# Designing a nanobody against a YlbF family regulator

A methionine, its flexible, greasy side chain set among polar neighbours on a helix, marks the site on our target, a YlbF family regulator from Eubacteriales. The binder is a nanobody with three binding loops, CDR1, CDR2 and CDR3. Every structure and binding change described here is a computer prediction, not a measurement.

Target sequence: MSALDKAFEMCIELGKIVAQTEEYKRFKESEYKLLHDEEARSLIENLQVLQMENQKKKLAGLEPTKEEEDKLKDMEKLALQNPLVKVSHYSNTKFHELMKTISSKIKEGITSCEK

Starting nanobody: QVQLVESGGGLVQAGGSLRLSCAVSGRIAIRSLVGWFRQAPGKEREFVATILWRLGNTLYADSVKGRFTISRDTAKNMVFLQMNSLKIEDTALYYCAVQHPLFGSAPNSEDSVAYWGQGTQVTVSS

In silico complex, binder last:
């Protein structure tokens, strides 16, 4: 078995372990709950629209007004008061951190073989 | 997880058109954006366009606005980039990206990208 074949097998096994983590399970569950809760989904979508509109102005060389910036901040606060949005934000962050840690460990393995 | 396969790149004369496609395998999360970034030789990768997967709202880099159109087909799990009036400076490796923006992240930031495609080359000649 080649080193590449072995590495691919280990990657598949790693993926199976990741799928069993609490971080992955909570992330998957939170996405499902958001999909099936109209209020939480609407809060996230409203926030995304405001973010896109503010960024459109910035890309056109303009700045959002103070009122537009405050509206975005207020919408972020409102969205995070919803329990499903809060859990989704937290679980998304934790899963992202897990995947970053995995990437870092792979780099550590590679680096450990260097002089 | 999610895999991205770009197609539709190639060689085209300035002023011409190309249509890029990105097939997304796997489940795209509800708050995702799907978009395009590009990297010219010797330069940093830069944002081109993105679309809110569920809502369809779009965002474009100023350099491509009016010439490029992003669209998606949610039934086929595909995103498209129609590139018209191509210029030599549009020459680059074009990457499809699935983005999961966190609170405080800009929708055009690479920091929001969860998955990258391998890229498709677009070369514009004079």
């Amino acid at each position: 078995m080649s080193a590449l074949d072995k590495a691919f097998e280990m990657c598949i096994e790693l993926g199976k372990i990741v799928a069993q983590t609490e971080e992955y399970k909570r992330f998957k569950e939170s996405e499902y709950k958001l999909l099936h809760d109209e209020e939480a989904r609407s809060l996230i979508e409203n926030l995304q629209v405001l973010q896109m509109e503010n960024q459109k102005k910035k890309l056109a060389g303009l700045e959002p007004t103070k009122e537009e910036e405050d509206k975005l901040k207020d919408m972020e606060k409102l969205a995070l008061q919803n329990p499903l949005v809060k859990v989704s934000h937290y679980s998304n962050t934790k899963f992202h951190e897990l995947m970053k840690t995995i990437s870092s460990k792979i780099k550590e393995g590679i680096t450990s073989c260097e002089k | 997880q999610v895999q991205l396969v770009e197609s539709g790149g190639g060689l085209v004369q300035a002023g011409g058109s190309l249509r890029l496609s990105c097939a997304v395998s796997g489940r795209i999360a509800i708050r995702s954006l799907v978009g395009w970034f590009r990297q010219a030789p010797g330069k940093e990768r830069e944002f081109v366009a993105t679309i809110l997967w569920r809502l369809g709202n779009t965002l474009y880099a100023d350099s491509v606005k009016g010439r490029f159109t992003i669209s998606r087909d949610t039934a086929k799990n595909m995103v498209f980039l129609q590139m018209n009036s191509l210029k030599i400076e549009d020459t680059a490796l074009y990457y499809c990206a699935v983005q999961h923006p966190l609170f405080g992240s800009a929708p055009n930031s690479e920091d929001s990208v969860a998955y990258w495609g391998q890229g498709t080359q677009v070369t514009v000649s004079s």

Residues are numbered sequentially along each chain, without an antibody numbering scheme. The methionine is the target's Met52, which the nanobody's Leu33, Leu52, Leu59 and Pro107 touch at the start. In each round, a script edits the best design so far, and the result is compared with that design. Edited residues always belong to the nanobody.

## Round 1: Phe103Tyr + Ser105Asn

Phe103Tyr + Ser105Asn is predicted to weaken binding. In CDR3, Phe103 rests against the target's Ile44, Leu47, Leu80, Val85 and His89, whereas tyrosine keeps only His89. Its hydroxyl may be unwelcome in such a greasy pocket. Position 105 only grazes the target's Gln51 either way.

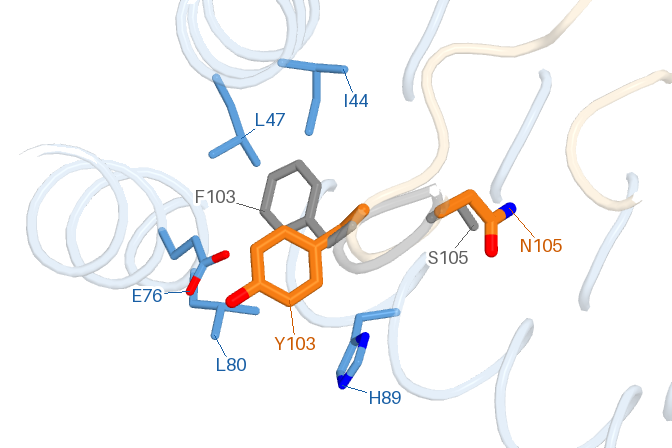
Phe103Tyr + Ser105Asn near the target's Ile44, Leu47, Leu80 and His89, with old side chains gray, new ones orange and target residues blue. These views use one predicted model apiece and draw its polar contacts as dashes; the text follows the consensus of the predictions, so the two can differ.

## Round 2: Arg31His + Pro107Asp

Arg31His + Pro107Asp underperforms in silico. In CDR1, histidine keeps the backbone hydrogen bond to the target's Gln48 but trades Ile44 and Ser88 for a bond to Asn92. In CDR3, aspartate gives up proline's packing on the target's Met52 and Gln55, perhaps because a charge suits methionine poorly.

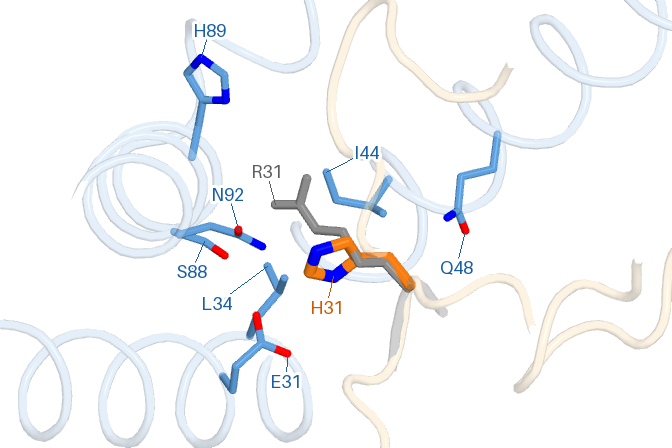
Arg31His near the target's Ile44, Gln48, Ser88 and Asn92.

## Round 3: Ile30Tyr + Ala106Leu

Ile30Tyr + Ala106Leu leaves predicted binding about the same. Tyrosine preserves CDR1's contacts with the target's Leu35 and Arg41 and also reaches Glu45. Position 106 still only brushes the target's Gln55, so the extra bulk seems to find little use.

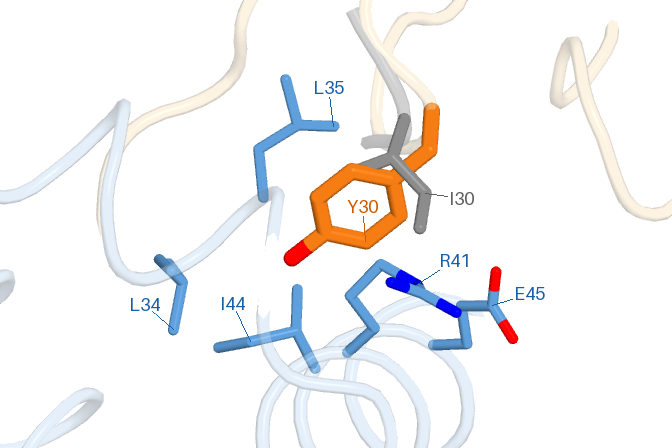
Ile30Tyr near the target's Leu35, Arg41 and Glu45.

## Round 4: Ala29Ser + Ile30Val

With Ala29Ser + Ile30Val, computed binding hardly moves. Serine turns a glancing contact with the target's Glu31 into a hydrogen bond, and valine still meets Leu35 and Arg41. A surface hydrogen bond competes with water, which may explain the lack of gain.

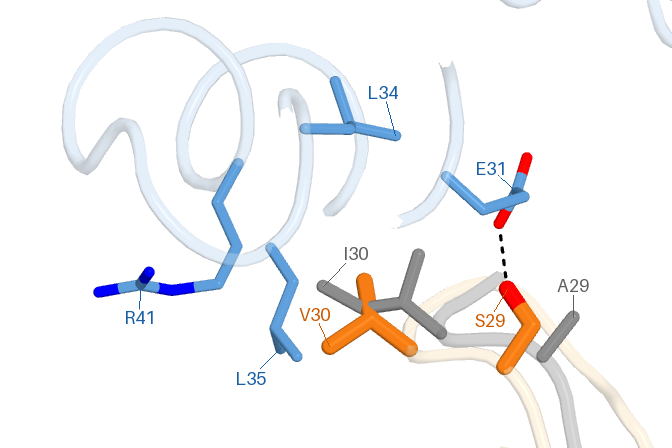
Ala29Ser + Ile30Val near the target's Glu31, Leu35 and Arg41.

## Round 5: Leu52Lys + Ser105Gly

Leu52Lys + Ser105Gly is predicted to weaken binding sharply. In CDR2, lysine contacts the target's Glu45 and hydrogen-bonds to Gln48, but abandons Met52, as does the nanobody's Leu59. Position 105 remains marginal. The new polar contacts probably cannot repay the lost hydrophobic cover, though glycine may also loosen CDR3.

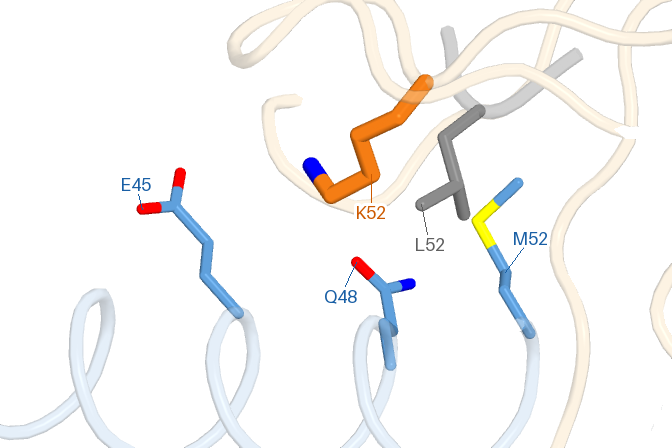
Leu52Lys near the target's Glu45, Gln48 and Met52.

## Round 6: Leu52Gly + Arg54Tyr

In silico, Leu52Gly + Arg54Tyr underperforms. Glycine has no side chain to lay against the target's Gln48 and Met52. Tyrosine relieves Arg54's proximity to the like-charged target Arg41, but replaces a salt bridge to Glu45 with simple packing. Either CDR2 loss could be responsible.

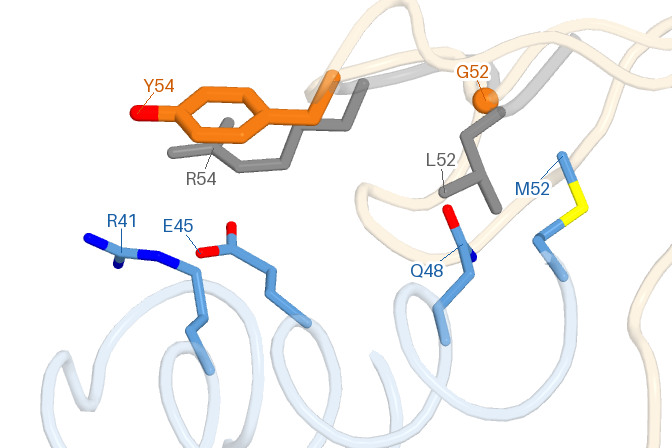
Leu52Gly + Arg54Tyr near the target's Arg41, Glu45, Gln48 and Met52.

## Round 7: Ile30Val + Arg31Asn

Ile30Val + Arg31Asn makes no clear difference to predicted binding. Valine holds the target's Arg41 but loses Leu35, while asparagine retains only the backbone bond to Gln48. Arginine's contacts with the target's Ile44 and Ser88 therefore look dispensable here.

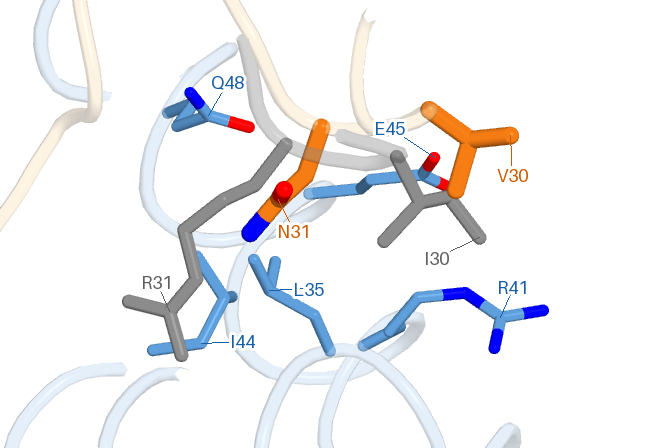
Ile30Val + Arg31Asn near the target's Leu35, Arg41, Ile44 and Gln48.

## Round 8: Leu52Tyr + Pro107Leu

Weaker binding is predicted for Leu52Tyr + Pro107Leu. Tyrosine keeps the target's Gln48 and Met52, and Leu107 adds Gln51 and a backbone bond to Gln55. Elsewhere, however, the nanobody's Leu33 leaves the methionine, and its Thr58 and Asn108 lose hydrogen bonds to the target's Lys56 and Gln55. The larger side chains may be displacing their neighbours.

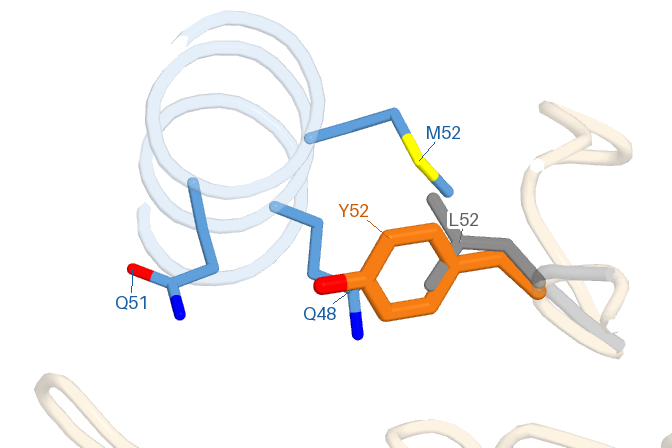
Leu52Tyr near the target's Gln48, Gln51 and Met52.

## Round 9: Ile30Leu + Asn108Phe

Ile30Leu + Asn108Phe also underperforms in silico. Leucine adds the target's Leu34 to the existing contacts at position 30. In CDR3, phenylalanine lies against the target's Gln55 and Leu59 but cannot form asparagine's hydrogen bond to Gln55. Since position 30 has tolerated other residues, that lost bond is a plausible cause.

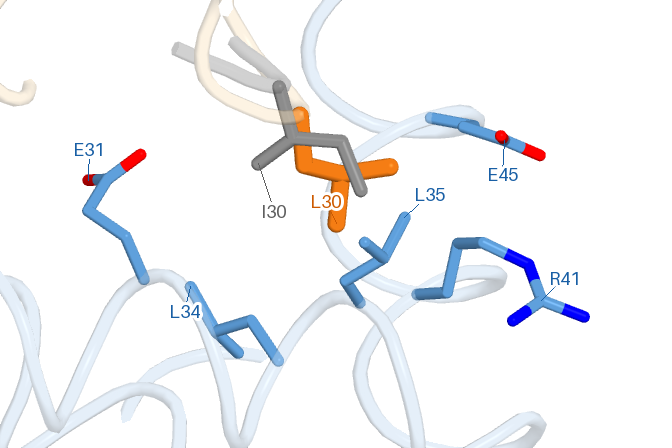
Ile30Leu near the target's Leu34, Leu35 and Arg41.

## Round 10: Arg54Glu + Pro107Arg

Arg54Glu + Pro107Arg is predicted to weaken binding greatly. The model cannot place this variant reliably, so we can reason only from the old contacts. Glutamate puts a negative charge where arginine paired with the target's Glu45, and Arg107 brings a long, charged chain to where proline fitted against Met52.

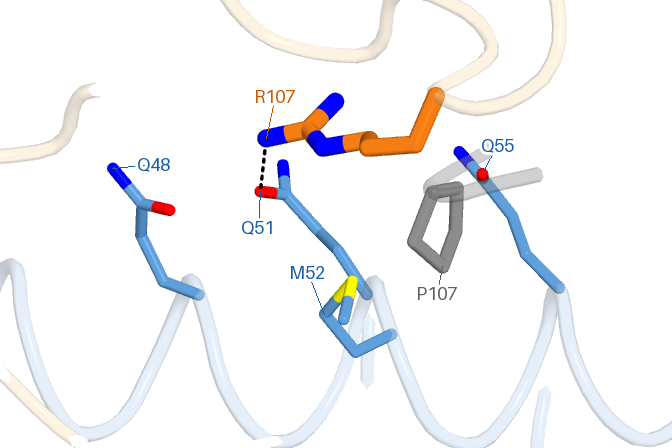
Pro107Arg near the target's Gln51, Met52 and Gln55.

## Round 11: Leu59Pro + Phe103Glu

Leu59Pro + Phe103Glu underperforms badly in silico, and its placement is also uncertain. The nanobody's Leu59, in CDR2, had spanned the target's Met52, Gln55, Lys56 and Leu59, and proline may distort the backbone there. Glutamate at 103 would bring a charge into the hydrophobic pocket, which is usually costly.

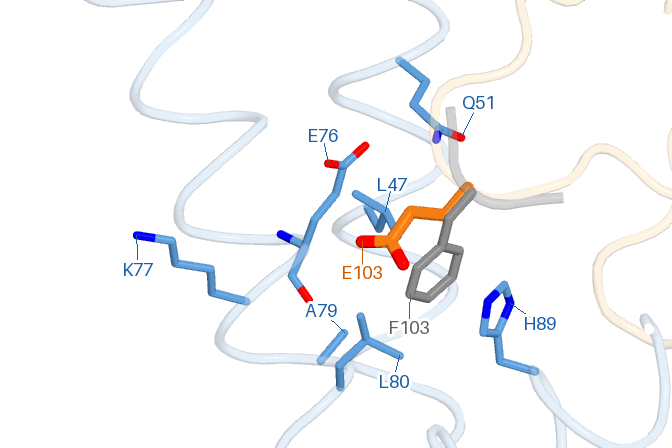
Phe103Glu, laid onto the earlier pose, near the target's Leu47, Glu76, Leu80 and His89.

## Round 12: Leu59Gly + Asn108Lys

For Leu59Gly + Asn108Lys, the model predicts much weaker binding and finds no trustworthy arrangement. Glycine removes the side chain that covered the target's helix from Met52 to Leu59. Lysine replaces the hydrogen-bonding partner of the target's Gln55 and might be repelled by Lys56.

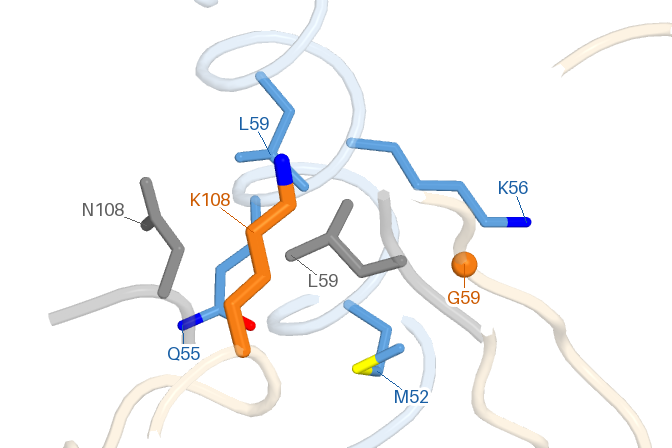
Leu59Gly + Asn108Lys near the target's Met52, Gln55, Lys56 and Leu59.

## Round 13: Pro101Leu + Ser105Gln

Pro101Leu + Ser105Gln is predicted to strengthen binding. Pro101 had no lasting contact, but leucine settles against the target's Gln51. That glutamine also gains backbone hydrogen bonds with the nanobody's Gln105 and Leu102, although Phe103 slips off the target's Ile44 in this model. CDR3 appears to rearrange around a previously underused residue. Neither edit can take sole credit, and both carry forward into the best design so far.

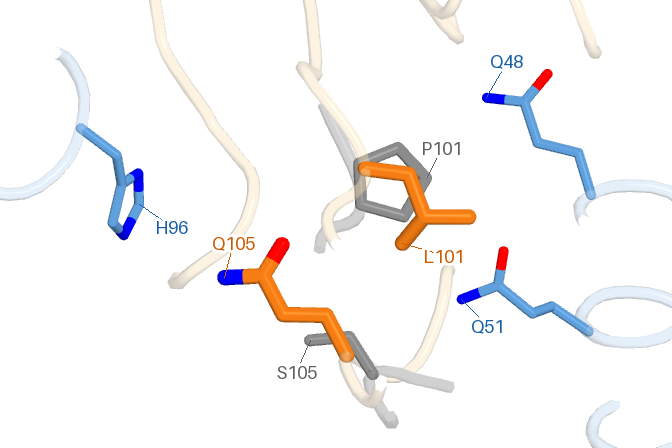
Pro101Leu + Ser105Gln near the target's Gln48, Gln51 and His96.

## Round 14: Ile30Val + Ser32Asn

Ile30Val + Ser32Asn outperforms the best design so far in silico. Valine loses a backbone bond that Ile30 had by now made to the target's Glu31, but adds Ile44 to Leu34, Leu35 and Arg41. Asn32 only skims the target's Gln48, where serine had no steady contact.

Nearby, the nanobody's Arg31 gains a salt bridge to the target's Glu31, and its His100 a hydrogen bond to Asn92, while contacts with the target's Val85 and His96 drop away. Valine brought no gain in earlier pairings, so the benefit may depend on Asn32 or the altered CDR3. Both edits are kept.

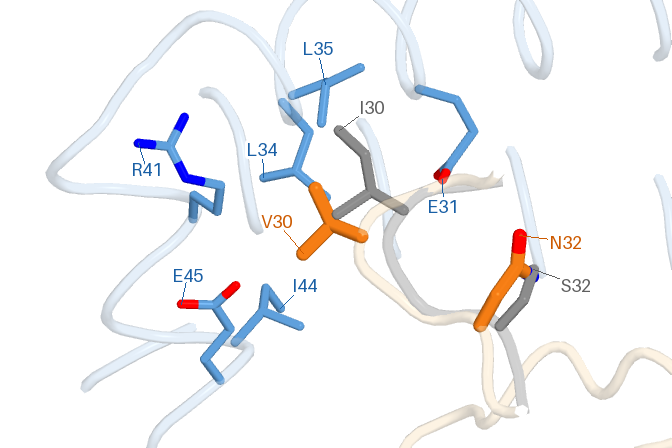
Ile30Val + Ser32Asn near the target's Glu31, Leu34, Leu35, Arg41 and Ile44.

## Round 15: Arg31Lys + Leu59Phe

Predicted binding is essentially unchanged by Arg31Lys + Leu59Phe. Phenylalanine covers the same target residues as leucine. Lysine loses arginine's links to the target's Glu31, Ile44, Gln48 and Ser88, and the nanobody shifts, pulling Val30 from several partners. New contacts may compensate, including a salt bridge from the nanobody's Arg54 to the target's Glu38. The edits are not kept.

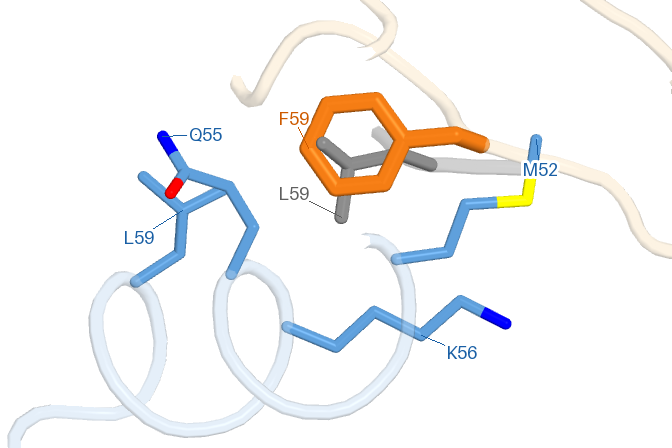
Leu59Phe near the target's Met52, Gln55, Lys56 and Leu59.

## Round 16: Leu102Ala + Phe103Lys

Leu102Ala + Phe103Lys underperforms by a wide margin in silico. Alanine scarcely reaches the target's Asn92, which leucine leaned on, and the backbone bonds from positions 102 and 105 to Gln51 vanish. Lysine retains only the target's His89, giving up Ile44, Leu47, Glu76 and Leu80. As with tyrosine and glutamate, a more polar side chain seems ill suited to this pocket.

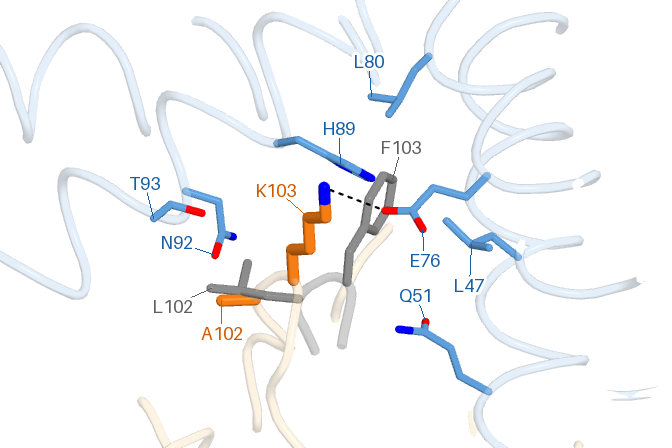
Leu102Ala + Phe103Lys near the target's Leu47, Gln51, Leu80, His89 and Asn92.

## Round 17: His100Asn + Leu102His

His100Asn + Leu102His performs about level with the best design so far in silico. In CDR3, Asn100 gives up packing on the target's Phe27 and Glu31 but keeps the hydrogen bond to Asn92. His102 reproduces leucine's contacts with the target's Gln51 and Asn92. Preserving these links may be enough, and the edits are not kept.

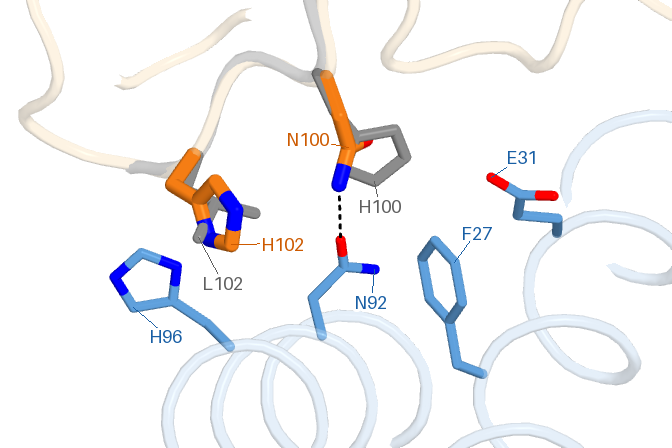
His100Asn + Leu102His near the target's Phe27, Glu31 and Asn92.

## The final design

The best design overall comes from round 14 and carries Ile30Val + Ser32Asn + Pro101Leu + Ser105Gln. It is predicted to bind far more strongly than the starting nanobody, with moderate confidence in the modelled interface.

Final sequence: QVQLVESGGGLVQAGGSLRLSCAVSGRIAVRNLVGWFRQAPGKEREFVATILWRLGNTLYADSVKGRFTISRDTAKNMVFLQMNSLKIEDTALYYCAVQHLLFGQAPNSEDSVAYWGQGTQVTVSS

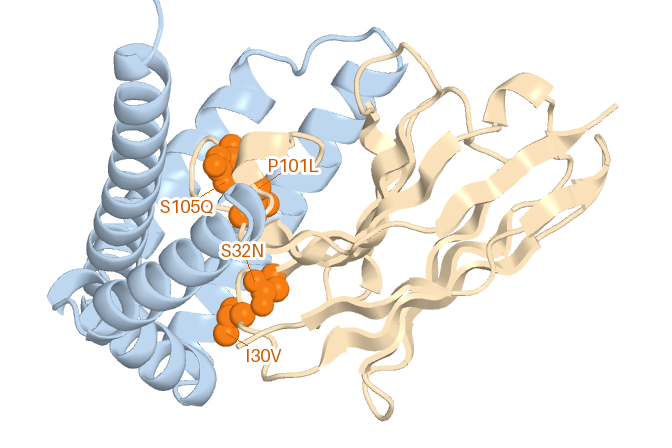
The final complex, with the target pale blue, the nanobody pale orange and side chains that differ from the start as orange spheres.

## What this target wants from a binder

Because edits came in pairs, single-position preferences are inferences. The predictions favor phenylalanine at binder position 103, in the pocket lined by the target's Ile44, Leu47, Leu80 and His89. They also favor nonpolar cover for the target's Met52, from leucine at binder position 52, proline at 107 and leucine or phenylalanine at 59.

Around these anchors, they favor Leu101 and Gln105 together, engaging the target's Gln51. The binder's Asn108 and Arg54 appear worth keeping for the target's Gln55 and Glu45, as does contact with its Asn92 from binder positions 100 and 102. In CDR1, Val30 with Asn32 is preferred in the final context, though positions 30 and 31 tolerate several side chains.

The predictions argue against polar or charged groups at binder position 103, charges beside the target's Met52, and shrinking the binder's leucines at 52 or 59 to glycine. Added bulk and extra contacts are not enough in themselves, especially when they cost an existing hydrogen bond.